Client: The transcriptional regulator BetI presents a helical site where greasy side chains lie among charged ones. How does a binder cover the former while satisfying the latter?

The target: MTTARVAERAGLSNGLVHHDFKDKNELIESTIRFSLAEQRNDVLVCVGKAATPIERIWAIIEGNFSERGFTRSIAQGWVSFCGDACFNPRFLRIQKVVYRRMDDNLVFSLRSLLPITEARQVAIDISVLIDGFWMRMALQGFPGREEALGRMRAYLERVFVDFDRGRVSAQPRRKHRANDLTRVVSD

The starting 89-residue minibinder: FFDIVKLKKKTIRILESLAKSGEGQEAKTIYGLFAYYIQGWLMMNKSKMSKKQYKEQKKLVDDGVKEAKKELKEFDKKYGFGDVNLDDL

Here is the predicted structure of the unmutated complex.
């Protein structure tokens, strides 16, 4: 965390300090790159302080819906940047790396709670839901942060018993190692 | 340090160009990106500044956001943005 954070901060600060926007597209790209780096830094700090896998998962989710970053203007910039990335192989590779890192970070914590196949499925679901909320923010300006986080919590409640208590124990709703033989439902 | 005045001037030119082209919603978006960017730069570099330097840079950032917002509203009056809501800036 600290090494990656130092490298990110140095690159971000240097790039942003010396950038001279020639046109609209450079402003969009520079701002979105800054937004991604800011989100990553916030997530890394919170993840480094997390005591449990659930806290790590939630830190990742919250970092994608920060009050400063999750706004209609930023979301519209992100959609514009993504559109350009589809036609620029360098930007497309950057997008792929960003998505892969997010999925890997989620799976790292999820696999402590779920078998690997299910952990990968849940990580993809989380990522896709986040993208969906960003698209809606860009297009409509809603749902906002509070509702998006509420919907993400509701999703996790369908995956993990006791997630609503915010803490410690999470288990698959329908899984067992166990198995269906015990069909025990926690509160 | 970061040349906020130069960036603001470039941004206002982009806002006017978009307004002239009838792209009022995109102009609003560009304003929001600009404000986010320079405010974020100030936040990320606060610890690298003396108290005096920070106050000077904060004033440039605050004035830059305020001027760009004012110009965006003037471009709306001049070119007409239609149904673009500027009350939430």
């Amino acid at each position: 965390m600290t090494t990656a954070r130092v490298a990110e901060r140095a690159g971000l600060s240097n790039g942003l300090v010396h950038h001279d926007f020639k046109d609209k597209n450079e402003l969009i790209e520079s701002t979105i790159r800054f937004s991604l780096a800011e989100q990553r830094n916030d997530v890394l700090v919170c993840v480094g302080k997390a005591a449990t896998p659930i806290e790590r998962i939630w830190a990742i989710i919250e970092g994608n819906f920060s009050e400063r970053g999750f706004t209609r203007s930023i979301a519209q910039g992100w959609v514009s940047f993504c559109g350009d990335a589809c036609f620029n192989p360098r930007f497309l590779r950057i997008q792929k790396v960003v998505y892969r890192r997010m999925d890997d970070n989620l799976v790292f914590s999820l696999r402590s709670l779920l078998p690997i196949t299910e952990a990968r499925q849940v990580a993809i679901d989380i990522s896709v839901l986040i993208d969906g909320f960003w698209m809606r923010m860009a297009l409509q300006g809603f749902p906002g942060r509070e509702e998006a986080l509420g919907r993400m919590r509701a999703y996790l409640e369908r995956v993990f018993v006791d997630f609503d208590r915010g803490r410690v124990s999470a288990q698959p709703r329908r899984k067992h190692r166990a198995n269906d033989l015990t069909r025990v439902v926690s509160d | 340090f970061f040349d906020i005045v130069k960036l603001k001037k470039k941004t206002i030119r982009i806002l006017e160009s978009l307004a002239k082209s009838g792209e009022g919603q995109e102009a609003k978006t560009i304003y929001g990106l600009f404000a986010y960017y320079i405010q974020g730069w100030l936040m990320m570099n606060k610890s690298k500044m003396s108290k005096k330097q920070y106050k000077e840079q904060k004033k440039l950032v605050d004035d830059g956001v305020k001027e760009a917002k004012k110009e965006l509203k003037e471009f709306d009056k001049k070119y007409g943005f239609g149904d673009v809501n500027l009350d939430d800036l």

Consultant: Every structure here is computed, and every binding effect is predicted from those models, not measured. Binder helix 2 lays Ile30, Leu33, Tyr36 and Tyr37 across a target patch including Ile28, Thr31, Phe34 and Ile74. Helix 1 meets the largely charged stretch from target Asp20 to Lys24.

Client: Does Q25Y with G32S leave binding unchanged?

Consultant: No, predicted binding goes down. On helix 2, the new Ser32 hydrogen-bonds to target Ser73, but Tyr25 loses glutamine's hydrogen bond to target Gln76, and binder Tyr37 leaves target Leu16. The trade seems unfavorable, so the start remains the working design.

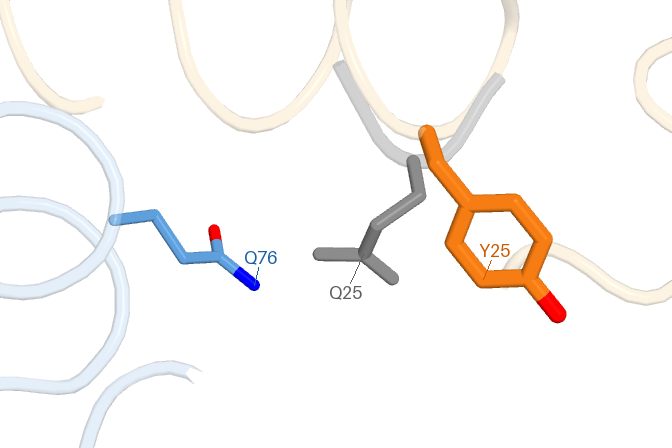
Q25Y beside target Gln76, with the old side chain gray, the new one orange and the target's residues blue. Here and below, any dashes link polar atoms that lie close in one sampled model; the text counts only contacts that most of the models share.

Client: Say whether T11V, M44E and N45Q together raise binding.

Consultant: They don't; predicted binding falls sharply, with no reliable placement of the binder. Binder Met44 rests against target Phe34, while Thr11 and Asn45 contribute little contact. A carboxylate beside that aromatic ring may be costly, though this mutant doesn't isolate it.

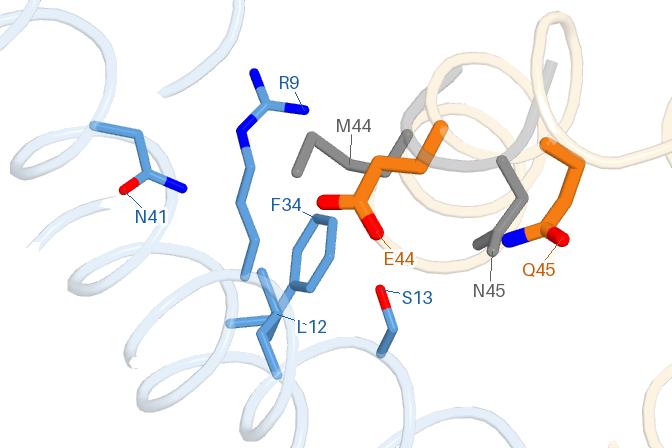
M44E and N45Q, with target residues including Phe34 and Asn41.

Client: Frankly, is K10V with E23N bad news for binding?

Consultant: No, good news: predicted binding rises. On helix 1, Lys10 only grazes target Asp20 and Phe21, whereas valine settles against target Phe21 and Lys22. Binder loop position 23 has no lasting contact either way. Compact nonpolar packing may outweigh the links lost from binder Gln25 to target Gln76 and binder Tyr37 to target Leu16. Both mutations enter the working design.

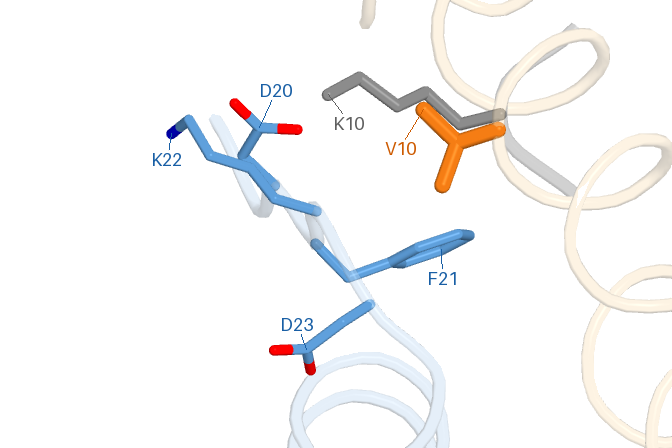
K10V with target Asp20, Phe21, Lys22 and Asp23.

Client: Estimate whether combining T11S, L33R and Q39D improves, impairs or maintains binding.

Consultant: It likely impairs it severely; no credible complex is predicted. Binder Leu33 nestles among target Leu27, Ile28, Thr31, Ile74 and Gly77, where arginine would bring a long, charged chain into mostly nonpolar surroundings. That seems the likeliest cause, since binder Thr11 and Gln39 only skim the target.

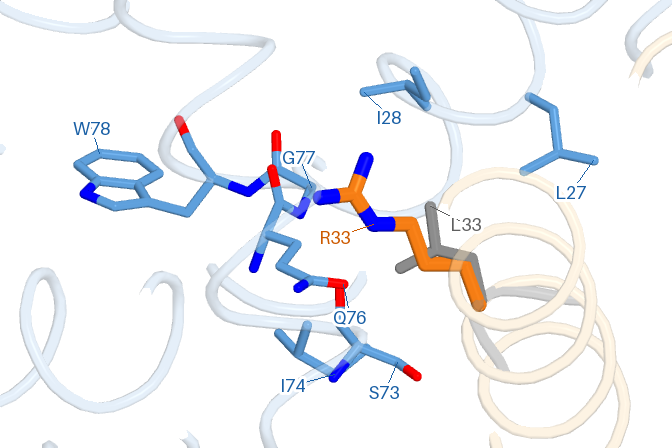
L33R among target Leu27, Ile28, Ile74 and Gly77.

Client: Do E71K and E74K leave binding unchanged?

Consultant: Yes, predicted binding is about the same. These helix 3 positions have no stable target contact before or after, which probably explains why reversing their charges matters so little. Neither mutation is kept.

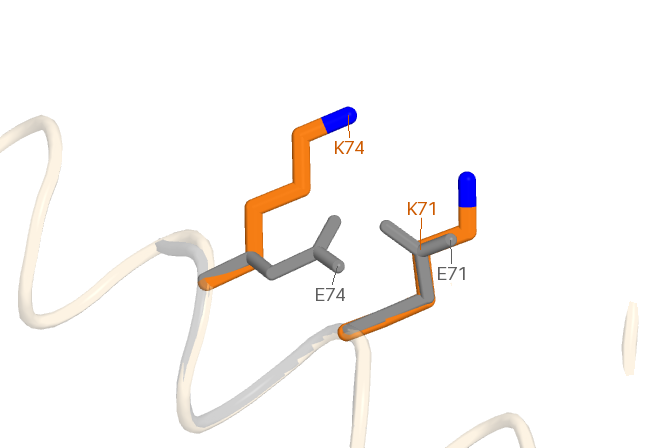
E71K and E74K, with no target residue near enough to draw.

Client: Tell me whether I14M with M43I raises binding.

Consultant: It doesn't; modelled binding is much weaker. Binder position 14 still meets target Asp23 and Lys24, and position 43 still meets target Arg68. Elsewhere, binder Val10 and Leu18 lose their packing, although Lys6 gains packing against target Asp20 and Gln25 regains its hydrogen bond. The new shapes may unsettle helix 1.

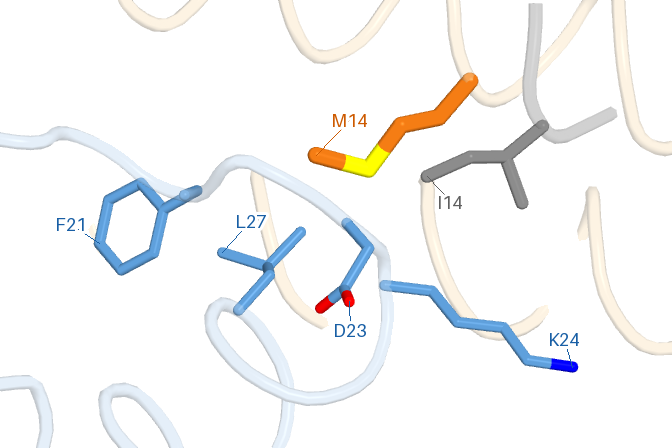
I14M with target Phe21, Asp23, Lys24 and Leu27.

Client: Are T11I, E26D and Y37M bad news?

Consultant: Yes, predicted binding suffers badly, and the mutant's placement is uncertain. Binder Glu26 forms a salt bridge with target Lys24, and Tyr37 covers target Phe21, Ser30, Thr31 and Phe34. Aspartate shortens the reach, methionine removes the ring, and isoleucine adds bulk at position 11; any could contribute.

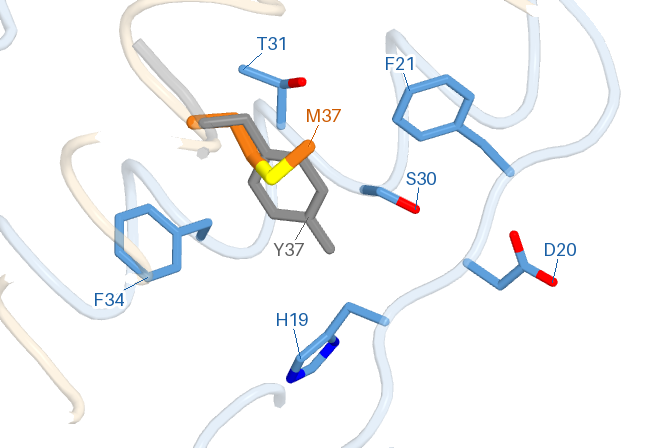
Y37M with target Phe21, Ser30, Thr31 and Phe34.

Client: What is your estimate for L18Q, L33S and M44L?

Consultant: They are expected to impair binding greatly, with no dependable bound arrangement. Small, polar serine probably underfills the space binder Leu33 occupies. However, the binder also changes Leu18, against target Lys24, and Met44, against target Phe34, so the blame can't be assigned.

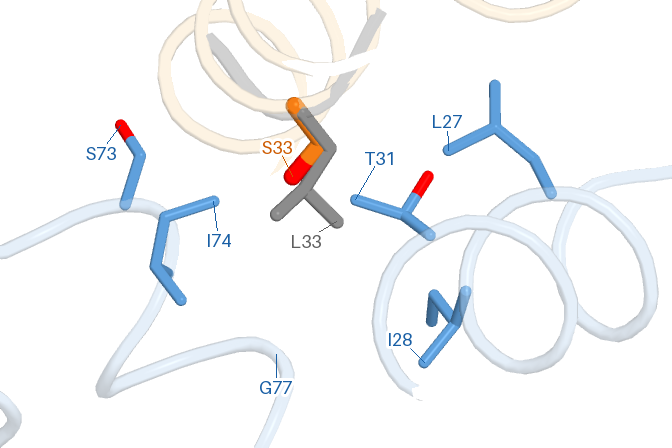
L33S among target Ile28, Thr31, Ile74 and Gly77.

Client: Does binding stay the same with I30L and Q39E?

Consultant: No, computed binding drops steeply. Binder Ile30 touches target Lys24, Leu27 and Ile28; leucine, branching farther from the backbone, misses Ile28. Binder Val10 also loses its packing, while position 39 still just brushes target Arg68. Shape may therefore matter at position 30, beyond greasiness.

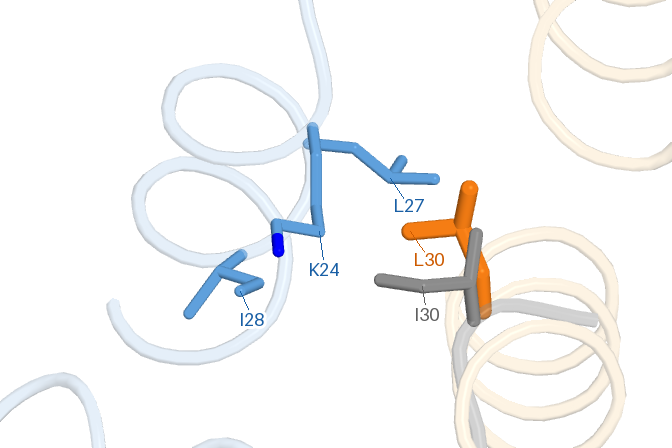
I30L with target Lys24, Leu27 and Ile28.

Client: Say whether L18M with Y36I raises binding.

Consultant: It doesn't; the prediction is far poorer, without a trustworthy pose. Binder Tyr36 lies against target Thr31, Phe34, Ser35 and Ile74, hydrogen-bonds to Glu38 and makes a backbone hydrogen bond with Arg68. Isoleucine has neither ring nor hydroxyl, a plausible cause, though L18M may contribute.

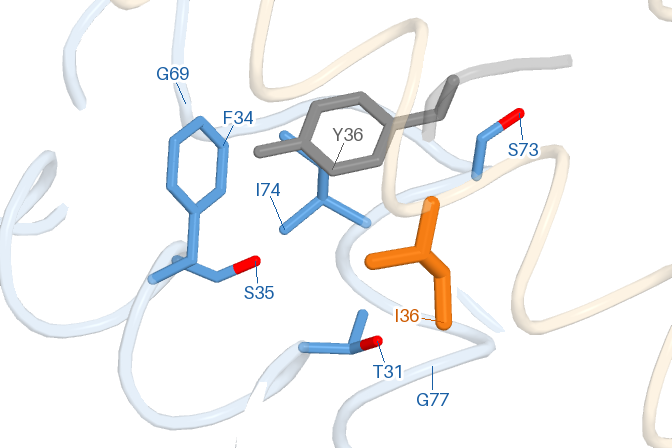
Y36I with target Thr31, Phe34, Ser35 and Ile74.

Client: Honestly, is L7F with L33V bad news?

Consultant: Yes, expected binding suffers heavily, and no convincing complex emerges. Valine stays nonpolar but may be too short to replace binder Leu33. Phenylalanine could also crowd the spot where binder Leu7 meets target Phe21.

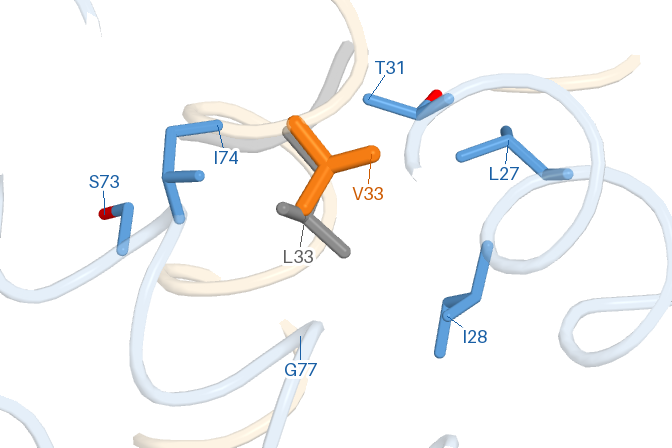
L33V among target Leu27, Ile28, Thr31 and Ile74.

Client: Would F34L with M49F improve, impair or maintain binding?

Consultant: It is predicted to impair it greatly. The binder's Phe34 only grazes target Phe21 and Leu27, leucine there makes no lasting contact, and loop position 49 makes none either way. Yet the binder shifts, its Leu18 leaving target Lys24 and its Met44 reaching target Glu38. Direct contacts explain little; altered internal packing is possible.

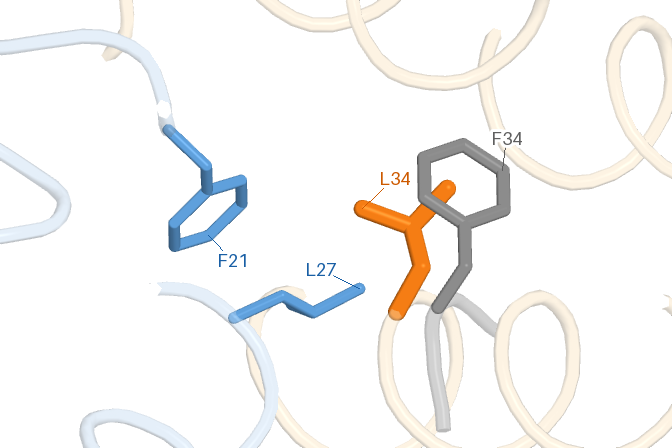
F34L with target Phe21 and Leu27.

Client: Do F1R, L18F and G32A leave binding unchanged?

Consultant: No, predicted binding plunges, and the pose is unresolved. Binder Leu18 leans on target Lys24, where a ring may fit poorly. Binder Phe1 and Gly32 lightly touch target His18 and Ser73 respectively, so added charge or bulk there could also matter.

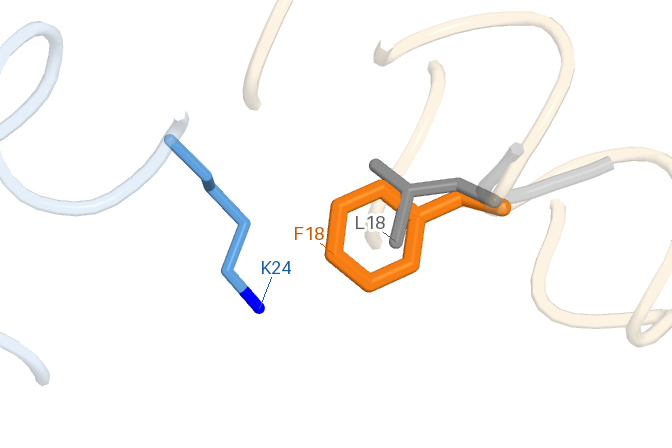
L18F beside target Lys24.

Client: Say whether F2M, Q39E and G64S raise binding.

Consultant: They do, in the prediction, though their own contacts don't explain it. Binder Met2 loses phenylalanine's faint touch on target His18 and His19, Glu39 still skims target Arg68, and Ser64 on helix 3 has no stable target contact.

The pose shifts, however. Binder Arg13 forms salt bridges with target Asp20 and Asp23, and Val10 meets that same Asp23. Binder Lys6 loses its salt bridge, and Leu7 and Val10 leave target Phe21. The new charge pairing may drive the gain. All three mutations join the working design, and Q39E's presence points toward I30L in the earlier loss.

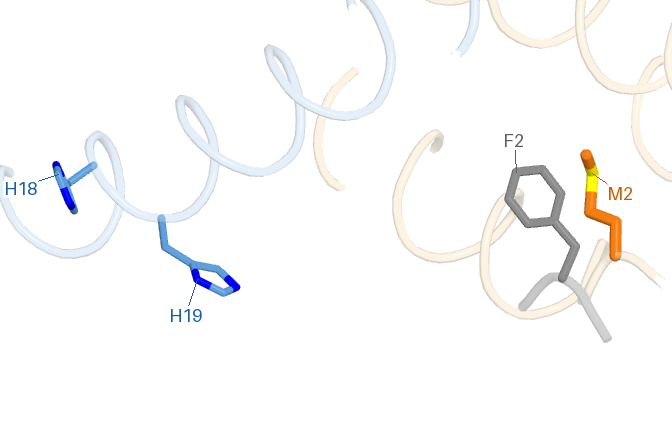
F2M with target His18 and His19.

Client: Is T29N with G40L bad news for binding?

Consultant: Yes, modelled binding suffers greatly, with no reliable fit. Binder Thr29 sits against target Ser73 and hydrogen-bonds to Gln76, a geometry asparagine may not reproduce. Leucine replacing binder Gly40 could also crowd target Phe34 and Arg68. Neither is kept.

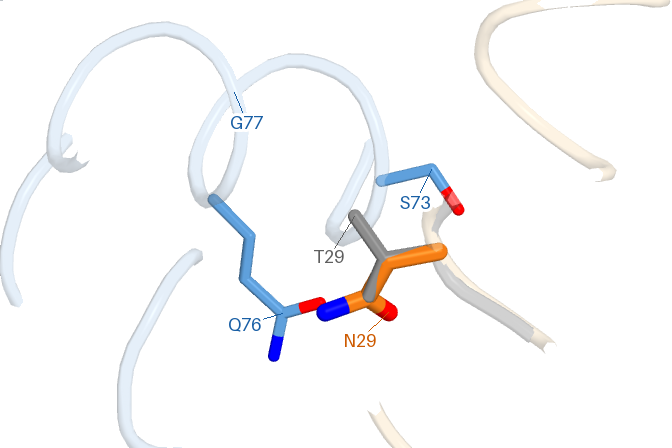
T29N with target Ser73, Gln76 and Gly77.

Client: Which design comes out best?

Consultant: The one carrying F2M, K10V, E23N, Q39E and G64S, predicted to bind far better than the start, with a confidently modelled interface.

Its sequence: FMDIVKLKKVTIRILESLAKSGNGQEAKTIYGLFAYYIEGWLMMNKSKMSKKQYKEQKKLVDDSVKEAKKELKEFDKKYGFGDVNLDDL

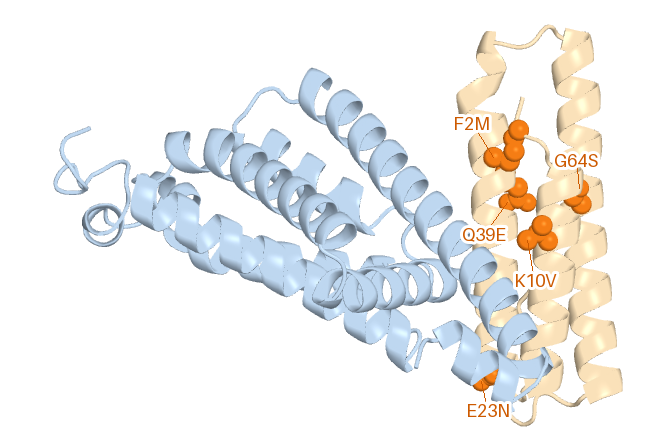
The final complex, with the target pale blue, the binder pale orange and side chains that differ from the start as orange spheres.

Client: So what does this target want from a binder?

Consultant: On binder helix 2, the predictions favor closely fitting aliphatic side chains at Ile30 and Leu33, and aromatic ones at Tyr36 and Tyr37, with Tyr36 hydrogen-bonding to target Glu38. Around them, acidic Glu26 pairs with target Lys24, small polar Thr29 bonds to target Gln76, and flexible Met43 and Met44 cover target Arg68 and Phe34.

On helix 1, they favor nonpolar Val10, Ile14 and Leu18, with Arg13 facing the target's aspartates and Ser17 hydrogen-bonding to target Asp20.

They disfavor mutants that shrink or charge binder Leu33, remove those tyrosine rings, or reshape the nearby packing, even conservatively. Because the mutations come in groups, each single-position preference remains an inference.